# Nanobody side chains at the surface of RPA14

An arginine on a β-strand, with an aspartate and several nonpolar side chains nearby, marks this site on the human replication protein A 14 kDa subunit (RPA14). The binder is a nanobody.

Target sequence: VDMMDLPRSRINAGMLAQFIDKPVCFVGRLEKIHPTGKMFILSDGEGKNGTIELMEPLDEEISGIVEVVGRVTAKATILCTSYVQFKEDSHPFDLGLYNEAVKIIHDFPQFYPLGIVQHD

Starting nanobody: QVQLVESGGGLVQPGGSLRLSCAASGFTISGHSMTWVRQAPGKGPEWIAVIFSDGYTLRTDSTKGRFTISRDNAKNTLYLQMTSLKPEDTALYYCAKEGASYYELDYDYRGPGTQVTVSS

In silico complex, binder last:
Amino acid sequence: VDMMDLPRSRINAGMLAQFIDKPVCFVGRLEKIHPTGKMFILSDGEGKNGTIELMEPLDEEISGIVEVVGRVTAKATILCTSYVQFKEDSHPFDLGLYNEAVKIIHDFPQFYPLGIVQHD
Amino acid sequence: QVQLVESGGGLVQPGGSLRLSCAASGFTISGHSMTWVRQAPGKGPEWIAVIFSDGYTLRTDSTKGRFTISRDNAKNTLYLQMTSLKPEDTALYYCAKEGASYYELDYDYRGPGTQVTVSS
């Protein structure tokens, strides 16, 4: 409905408080699924947890590495709008390397302006 | 002090329309995410729609696009436009200011609600 769609920032768990109410993309390893199916926990590449909240219960089993798109809530959780499970067949996803890339993008915005809303 | 007061409910025929209002005081709704929740007799609460501070909205699939959340920042009032009402929409509808947990429907503040009854 709203014609304005802010760019998504790729973040890790340590950045959640800085992105309140903003659209984000979070990648982590599934740790737990709440029995209601409406919340799950991902650990990032530094081993820190992000809580993912869902508007509708999960209708499938999920495992492994999950990429979540959503908005950060006032309590620094992510209200999920969509997710993708990574396929780790012969090329396992290197979550640690991904986390280093995320940190570099945020530490050096002058070199990585695309995909981050950092114009101050 | 924070207050949320809903109005606009009532008895309506199937196929009818209602607009619910939620007047807020003690805070500015445009700075927060705001949510509509409903609770039918004998059932748990069901999240309906949320509007974020930037105006982006999300809504539950269960209402099949018949309900639209909006706000009037000048009146500090949240709305829920309901159309094509069905008997299963009968519930207490309340608005809520963002909260500790979306998956538990645990909001910082909620109103007492307004009853919607859809009956032939």
């Amino acid at each position: 409905v709203d014609m304005m769609d802010l760019p998504r920032s790729r973040i890790n768990a340590g950045m959640l408080a800085q992105f309140i109410d903003k659209p984000v993309c979070f990648v982590g390893r599934l740790e737990k699924i709440h029995p209601t199916g409406k919340m799950f926990i991902l650990s990032d590449g530094e081993g820190k947890n992000g809580t993912i909240e869902l508007m509708e219960p999960l209708d499938e089993e999920i495992s492994g590495i999950v990429e979540v798109v959503g908005r950060v809530t006032a309590k620094a959780t992510i209200l999920c709008t969509s997710y993708v499970q990574f396929k780790e067949d012969s090329h396992p996803f290197d979550l640690g390397l991904y986390n280093e890339a995320v940190k570099i993008i945020h530490d050096f915005p002058q070199f990585y302006p695309l995909g981050i809303v950092q114009h101050d | 002090q924070v207050q949320l007061v809903e109005s606009g409910g009532g008895l309506v025929q199937p196929g009818g329309s209602l607009r619910l209002s939620c007047a807020a005081s003690g805070f500015t709704i445009s700075g927060h995410s705001m949510t509509w929740v409903r609770q039918a007799p004998g059932k748990g609460p069901e999240w309906i729609a949320v509007i974020f501070s930037d105006g982006y909205t999300l809504r539950t699939d269960s209402t099949k696009g018949r309900f639209t959340i909006s706000r009037d920042n000048a009146k500090n009032t949240l709305y829920l436009q309901m159309t094509s009402l069905k008997p299963e929409d009968t519930a207490l509808y309340y608005c809520a200011k963002e909260g500790a947990s979306y998956y538990e429907l645990d909001y910082d503040y909620r109103g007492p609600g307004t009853q919607v009854t859809v009956s032939s």

All structures and binding outcomes here are in silico predictions from a model's assessment of the interface, and none is measured. Numbering runs sequentially along each chain, without an antibody scheme. Every change is made in the binder, and each mutant is compared with its parent, the best design so far.

## CDR2 and the strand around target R71

Problem 1. In CDR2, binder L58 rests against target M55 and T81. What does L58W do?

Solution. The change is predicted to weaken binding, so L58 stays. The mutant has no reliable modelled placement, which leaves the cause uncertain, although the indole may be too bulky here.

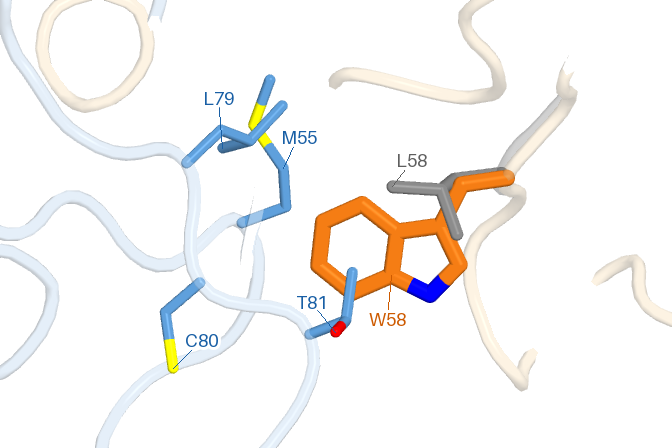
L58W beside target M55, L79, C80 and T81, with the old side chain gray, the new one orange and target residues blue. Only one of the repeated predictions is pictured each time, with dashes for its possible hydrogen bonds; the discussion ignores those that don't recur across predictions.

Problem 2. Binder F52, also in CDR2, lies against target D21 and R71. How does F52W fare?

Solution. Predicted binding is about the same, and the parent stays. Tryptophan touches target R71 and L79 but leaves D21, and the nanobody shifts. Contacts gained and lost elsewhere may cancel out.

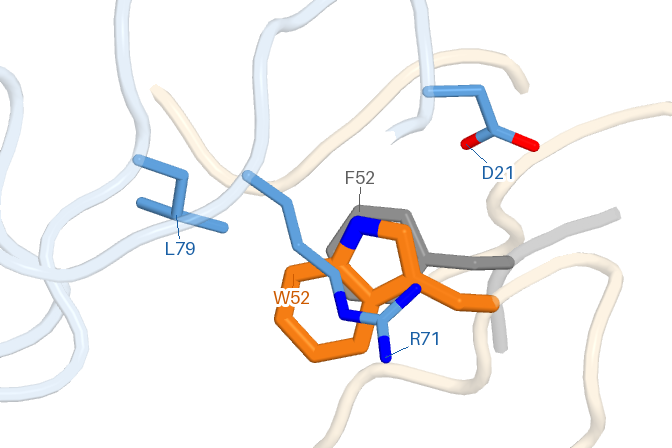
F52W with target D21, R71 and L79.

Problem 3. Binder F52 meets target D21 and R71, while G99 in CDR3 only grazes target K75. What follows from F52W+G99V?

Solution. This mutant outperforms the parent in silico, and both changes carry forward. W52 spreads across target D21, R71, V72, T73 and L79, and binder V99 also meets T73. Since F52W alone makes little difference, valine appears to matter, either through its own packing or by helping to seat the indole.

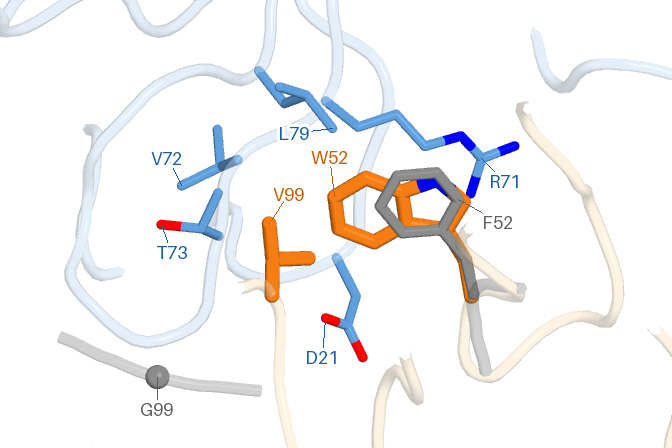
F52W+G99V with target D21, R71, V72, T73 and L79.

## CDR3 and the edges of the site

Problem 4. In CDR3, S101 brushes target E53 and K75, and Y103 leans on target H34. What is the effect of S101N+Y103Q?

Solution. The mutant matches the parent in silico and is set aside. N101 hydrogen-bonds to target E53, and Q103 to target H34 and T36, but binder Y102 loses its backbone bond to E53. The new bonds may do little more than replace those made with water.

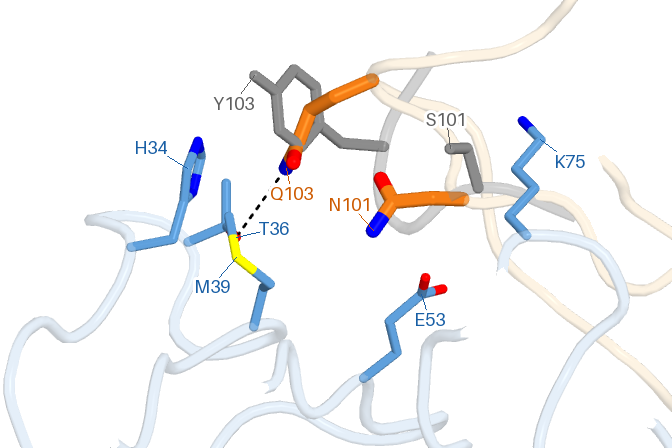
S101N+Y103Q with target H34, T36, M39, E53 and K75.

Problem 5. Binder S101, near target E53 and K75, and binder Y103, on target H34, can also take nonpolar replacements. What about S101L+Y103F?

Solution. Predicted binding is again essentially unchanged, and neither change is kept. L101 contacts target E53 and T77, while F103 contacts target H34 and M39. With polar and nonpolar pairs faring alike, these positions seem permissive.

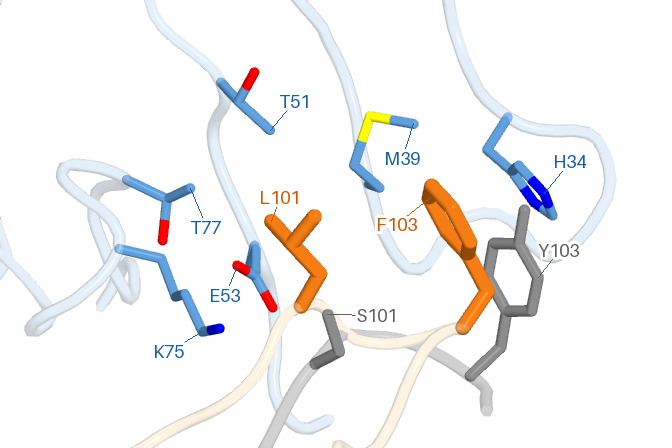
S101L+Y103F with target H34, M39, E53 and T77.

Problem 6. Y56 in CDR2 touches target D5 and R71. E98 in CDR3 touches target A74 and sits near the like charge of target D21. How does Y56F+E98L compare?

Solution. It underperforms badly in silico and is dropped. No dependable arrangement of the complex emerges. Losing the tyrosine hydroxyl, replacing the glutamate, or both could be responsible, and this pair cannot separate them.

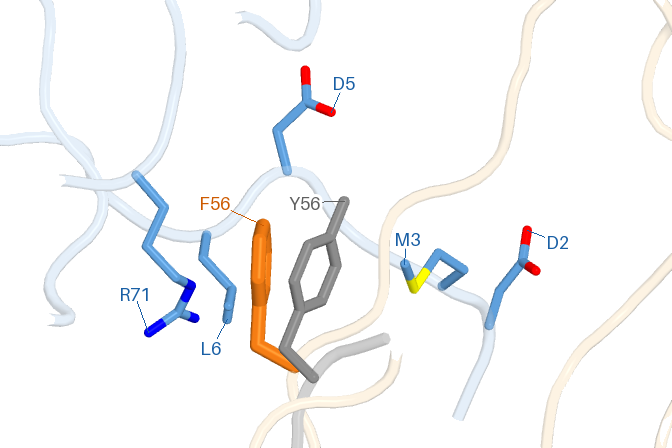
Y56F with target D2, M3, D5, L6 and R71.

## Around target D21 and T36

Problem 7. S53 in CDR2 hydrogen-bonds to target D21. What does S53R bring?

Solution. The change is predicted to strengthen binding and joins the parent. R53 lies along target D21, forming a salt bridge and a backbone hydrogen bond with it. Pairing a long, positive side chain with this acid is the likely benefit. Binder Y103 also gains contacts with target T36 and K38.

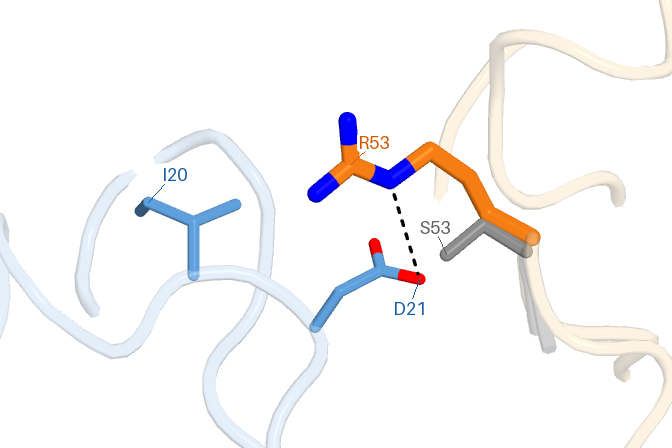
S53R with target I20 and D21.

Problem 8. Binder R53 now pairs with target D21, while binder Y103 touches target H34, K38 and M39 and hydrogen-bonds to T36. What happens with R53S+Y103F?

Solution. The mutant underperforms in silico, so the parent stands. Serine hydrogen-bonds to target D21 without a salt bridge, and phenylalanine retains only target H34 and M39. Binder framework residue W47 also loses packing. The missing charge pair is a plausible cause, though this mutant alone cannot assign blame.

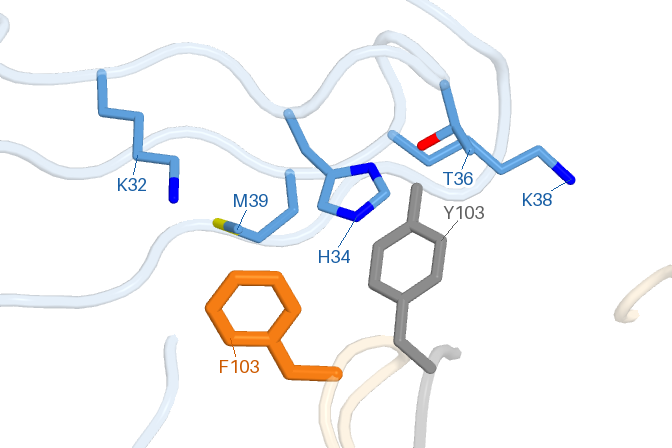
Y103F with target K32, H34, T36, K38 and M39.

Problem 9. Binder Y103 contacts target H34, T36, K38 and M39. What does Y103F do by itself?

Solution. Predicted binding holds roughly level, and Y103 stays. Phenylalanine keeps target H34 and M39 but gives up T36 and K38. The hydrogen bond to T36 thus looks dispensable, which points to R53S as the costly change in the previous mutant.

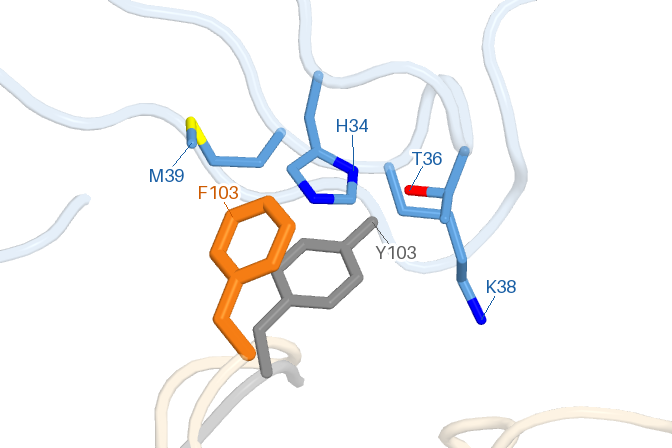
Y103F with target H34, T36, K38 and M39.

## Charges facing target R71

Problem 10. Binder W52 covers target D21, R71, V72, T73 and L79. What is the result of W52R?

Solution. The change is predicted to weaken binding greatly and is discarded. The model cannot place this mutant with confidence. Arginine could in principle pair with target D21, but it probably sacrifices broad ring packing while bringing positive charge close to target R71.

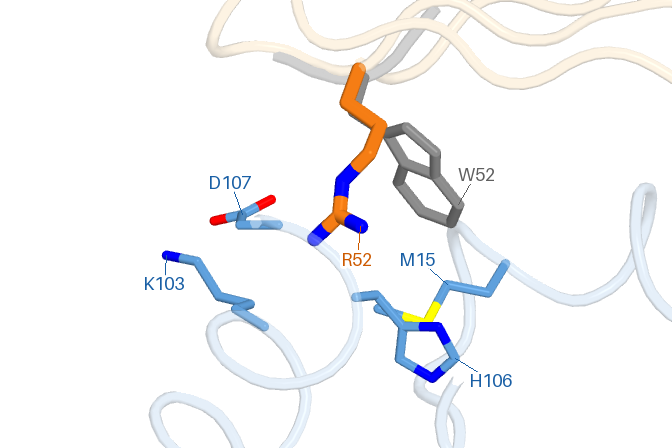
W52R, with the old binder laid onto the new pose, and target M15, K103, H106 and D107.

Problem 11. D54 in CDR2 forms a salt bridge with target R71, and binder Y103 meets target H34, T36, K38 and M39. How does D54S+Y103Q fare?

Solution. It underperforms by a wide margin in silico and is not kept. There is no trustworthy structure to inspect. Because Y103Q is tolerated alongside S101N in an earlier parent, suspicion falls on the lost salt bridge, although D54S is not tested alone.

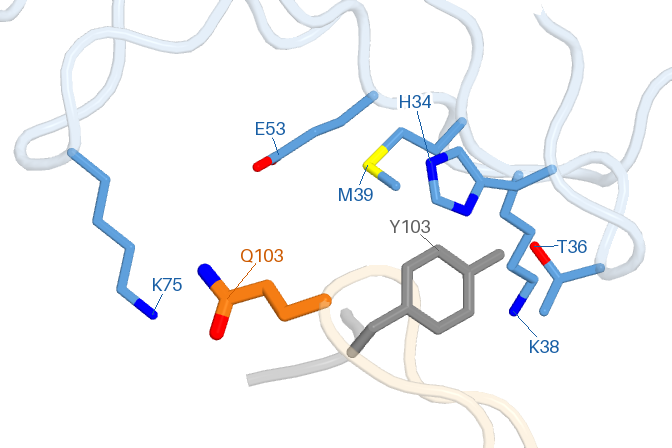
Y103Q with target H34, T36, K38 and M39.

## The CDR3 and CDR1 flanks

Problem 12. Y102 in CDR3 rests on target K38 and makes a backbone hydrogen bond to target E53. What does Y102K do?

Solution. Lysine is predicted to weaken binding, so tyrosine remains. K102 still touches target K38 and bonds to the backbone of target L54, while binder R53 loses its backbone bond to target D21. That loss, or the closeness of two positive lysines, may outweigh the new polar contacts.

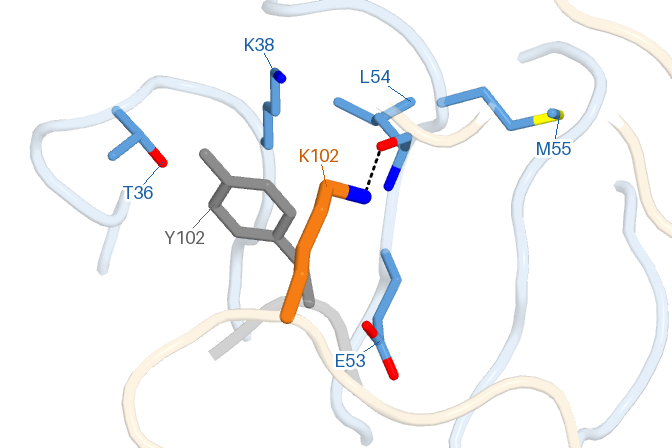
Y102K with target T36, K38, E53, L54 and M55.

Problem 13. V99 in CDR3 sits against target T73. What follows from V99P?

Solution. The mutant underperforms severely in silico, and V99 is retained. Proline only skims target K75, the nanobody shifts, and binder R53 loses its backbone bond to target D21. Proline restricts the backbone and lacks an amide hydrogen, so it may reshape the loop as well as remove valine's packing.

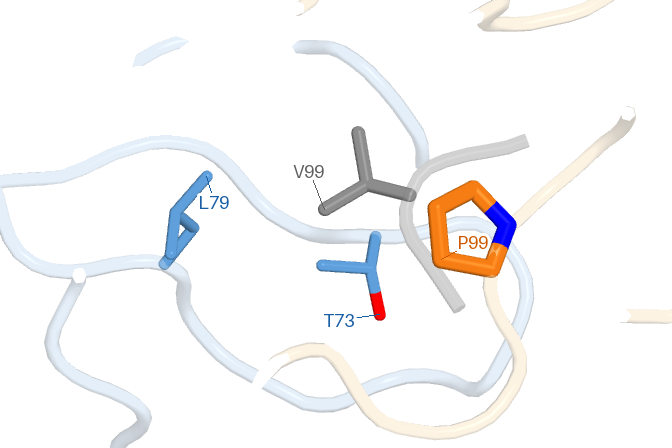
V99P with target T73 and L79.

Problem 14. S33 in CDR1 makes only glancing contact with target D21. How does S33K compare?

Solution. This change is predicted to weaken binding and is left behind. Lysine finds no lasting partner on the target, and binder W52 loses target V72 and T73. The longer side chain may disturb the tryptophan's seating, near an acid that binder R53 already engages.

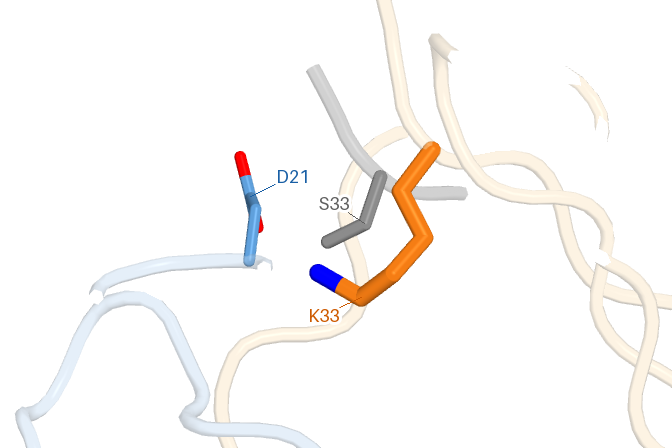
S33K with target D21.

## CDR2 from the target's N-terminus to its strands

Problem 15. Binder Y56 lies against target M4, D5 and R71. What is the effect of Y56K?

Solution. The mutant underperforms in silico, leaving Y56 in place. Lysine forms a salt bridge with target D5 and still touches R71, but no longer meets M4. Binder W47 and W52 lose some packing too. The new charge pair apparently cannot replace what tyrosine provides.

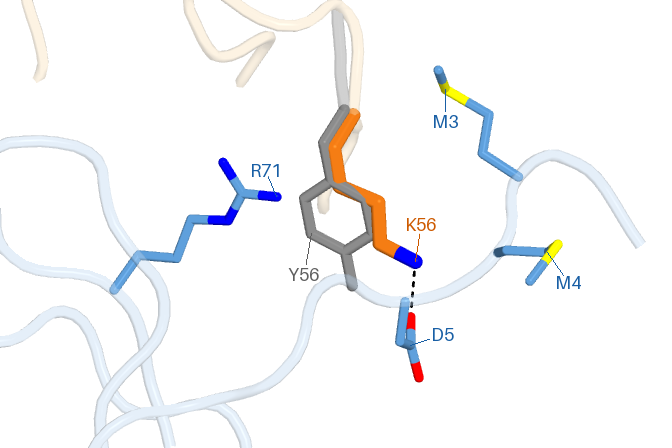
Y56K with target M3, M4, D5 and R71.

Problem 16. In the current parent, binder L58 touches target T81. What happens with L58F?

Solution. It outperforms the parent in silico and is carried forward. F58 reaches target G70, R71, L79 and T81, and binder V99 gains target L79, although binder Y103 lets go of target T36 and K38. A flat phenyl ring seems to cover these strands better than leucine. The earlier L58W result suggests a size limit, though it comes from a different parent.

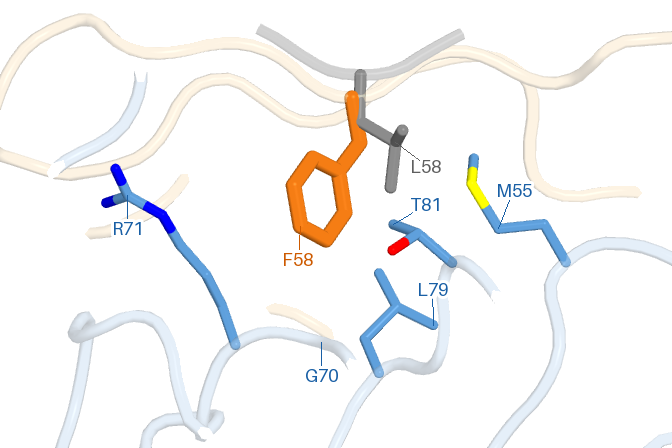
L58F with target M55, G70, R71, L79 and T81.

Problem 17. Binder W52 now contacts target D21, R71, T73 and L79. How does W52Y fare?

Solution. Tyrosine is predicted to weaken binding sharply, so W52 stays. The mutant's placement is too uncertain for contacts to explain the result. A smaller ring with a polar tip may be a poor substitute for the indole.

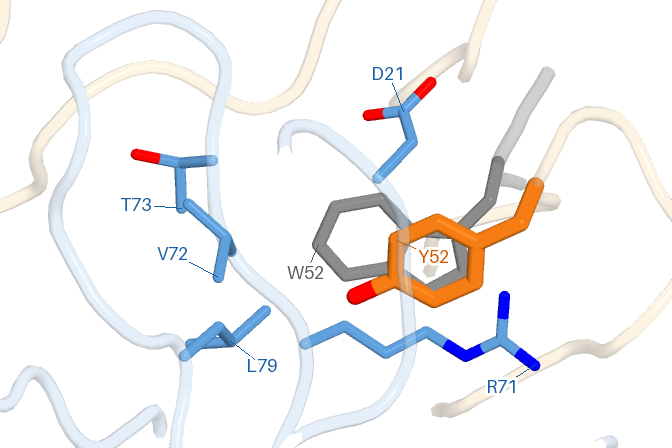
W52Y with target D21, R71, V72, T73 and L79.

Problem 18. With binder W52 still on target D21, R71, T73 and L79, what does W52F do?

Solution. The mutant underperforms heavily in silico and is not adopted. Phenylalanine keeps target D21, R71 and L79 but misses T73. Binder Y56 also loses target M4 and D5, and binder F58 loses target R71. Since phenylalanine and tryptophan fare alike at position 52 in the starting design, tryptophan's advantage probably depends on the changes made around it.

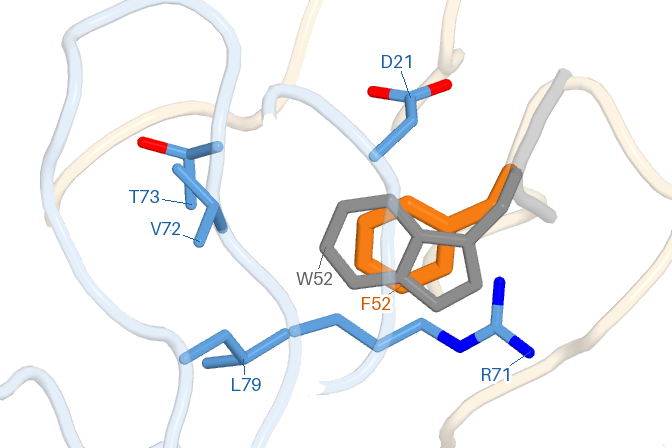
W52F with target D21, R71, V72, T73 and L79.

## The interface as a whole

The best design is F52W+S53R+L58F+G99V. It far outperforms the starting nanobody in silico, and its interface is predicted with moderate confidence.

Final nanobody: QVQLVESGGGLVQPGGSLRLSCAASGFTISGHSMTWVRQAPGKGPEWIAVIWRDGYTFRTDSTKGRFTISRDNAKNTLYLQMTSLKPEDTALYYCAKEVASYYELDYDYRGPGTQVTVSS

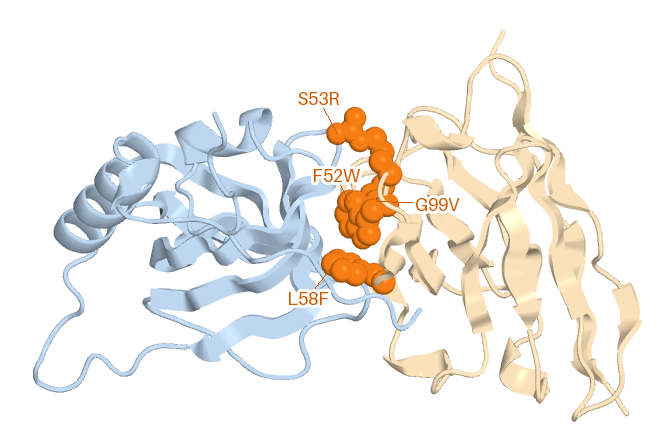
The whole final complex, with the target pale blue, the binder pale orange and the side chains of F52W+S53R+L58F+G99V as orange spheres.

The predictions favor a binder whose CDR2 lays aromatic rings around target R71, T73 and L79. That means tryptophan at binder position 52, accompanied by valine at 99, with phenylalanine at 58 and tyrosine at 56 toward the target's N-terminus. They also favor matched charges beside this packing: binder R53 against target D21 and, less certainly, binder D54 against target R71.

Binder positions 101 and 103 accept the polar and nonpolar replacements tried together, with no predicted gain. The predictions argue against arginine or a smaller ring at 52 once its neighbors are in place, proline at 99, lysine at 33, 56 or 102, and tryptophan at 58, at least in the starting design. Overall, they favor preserving the central aromatic packing over adding polar contacts at its edges.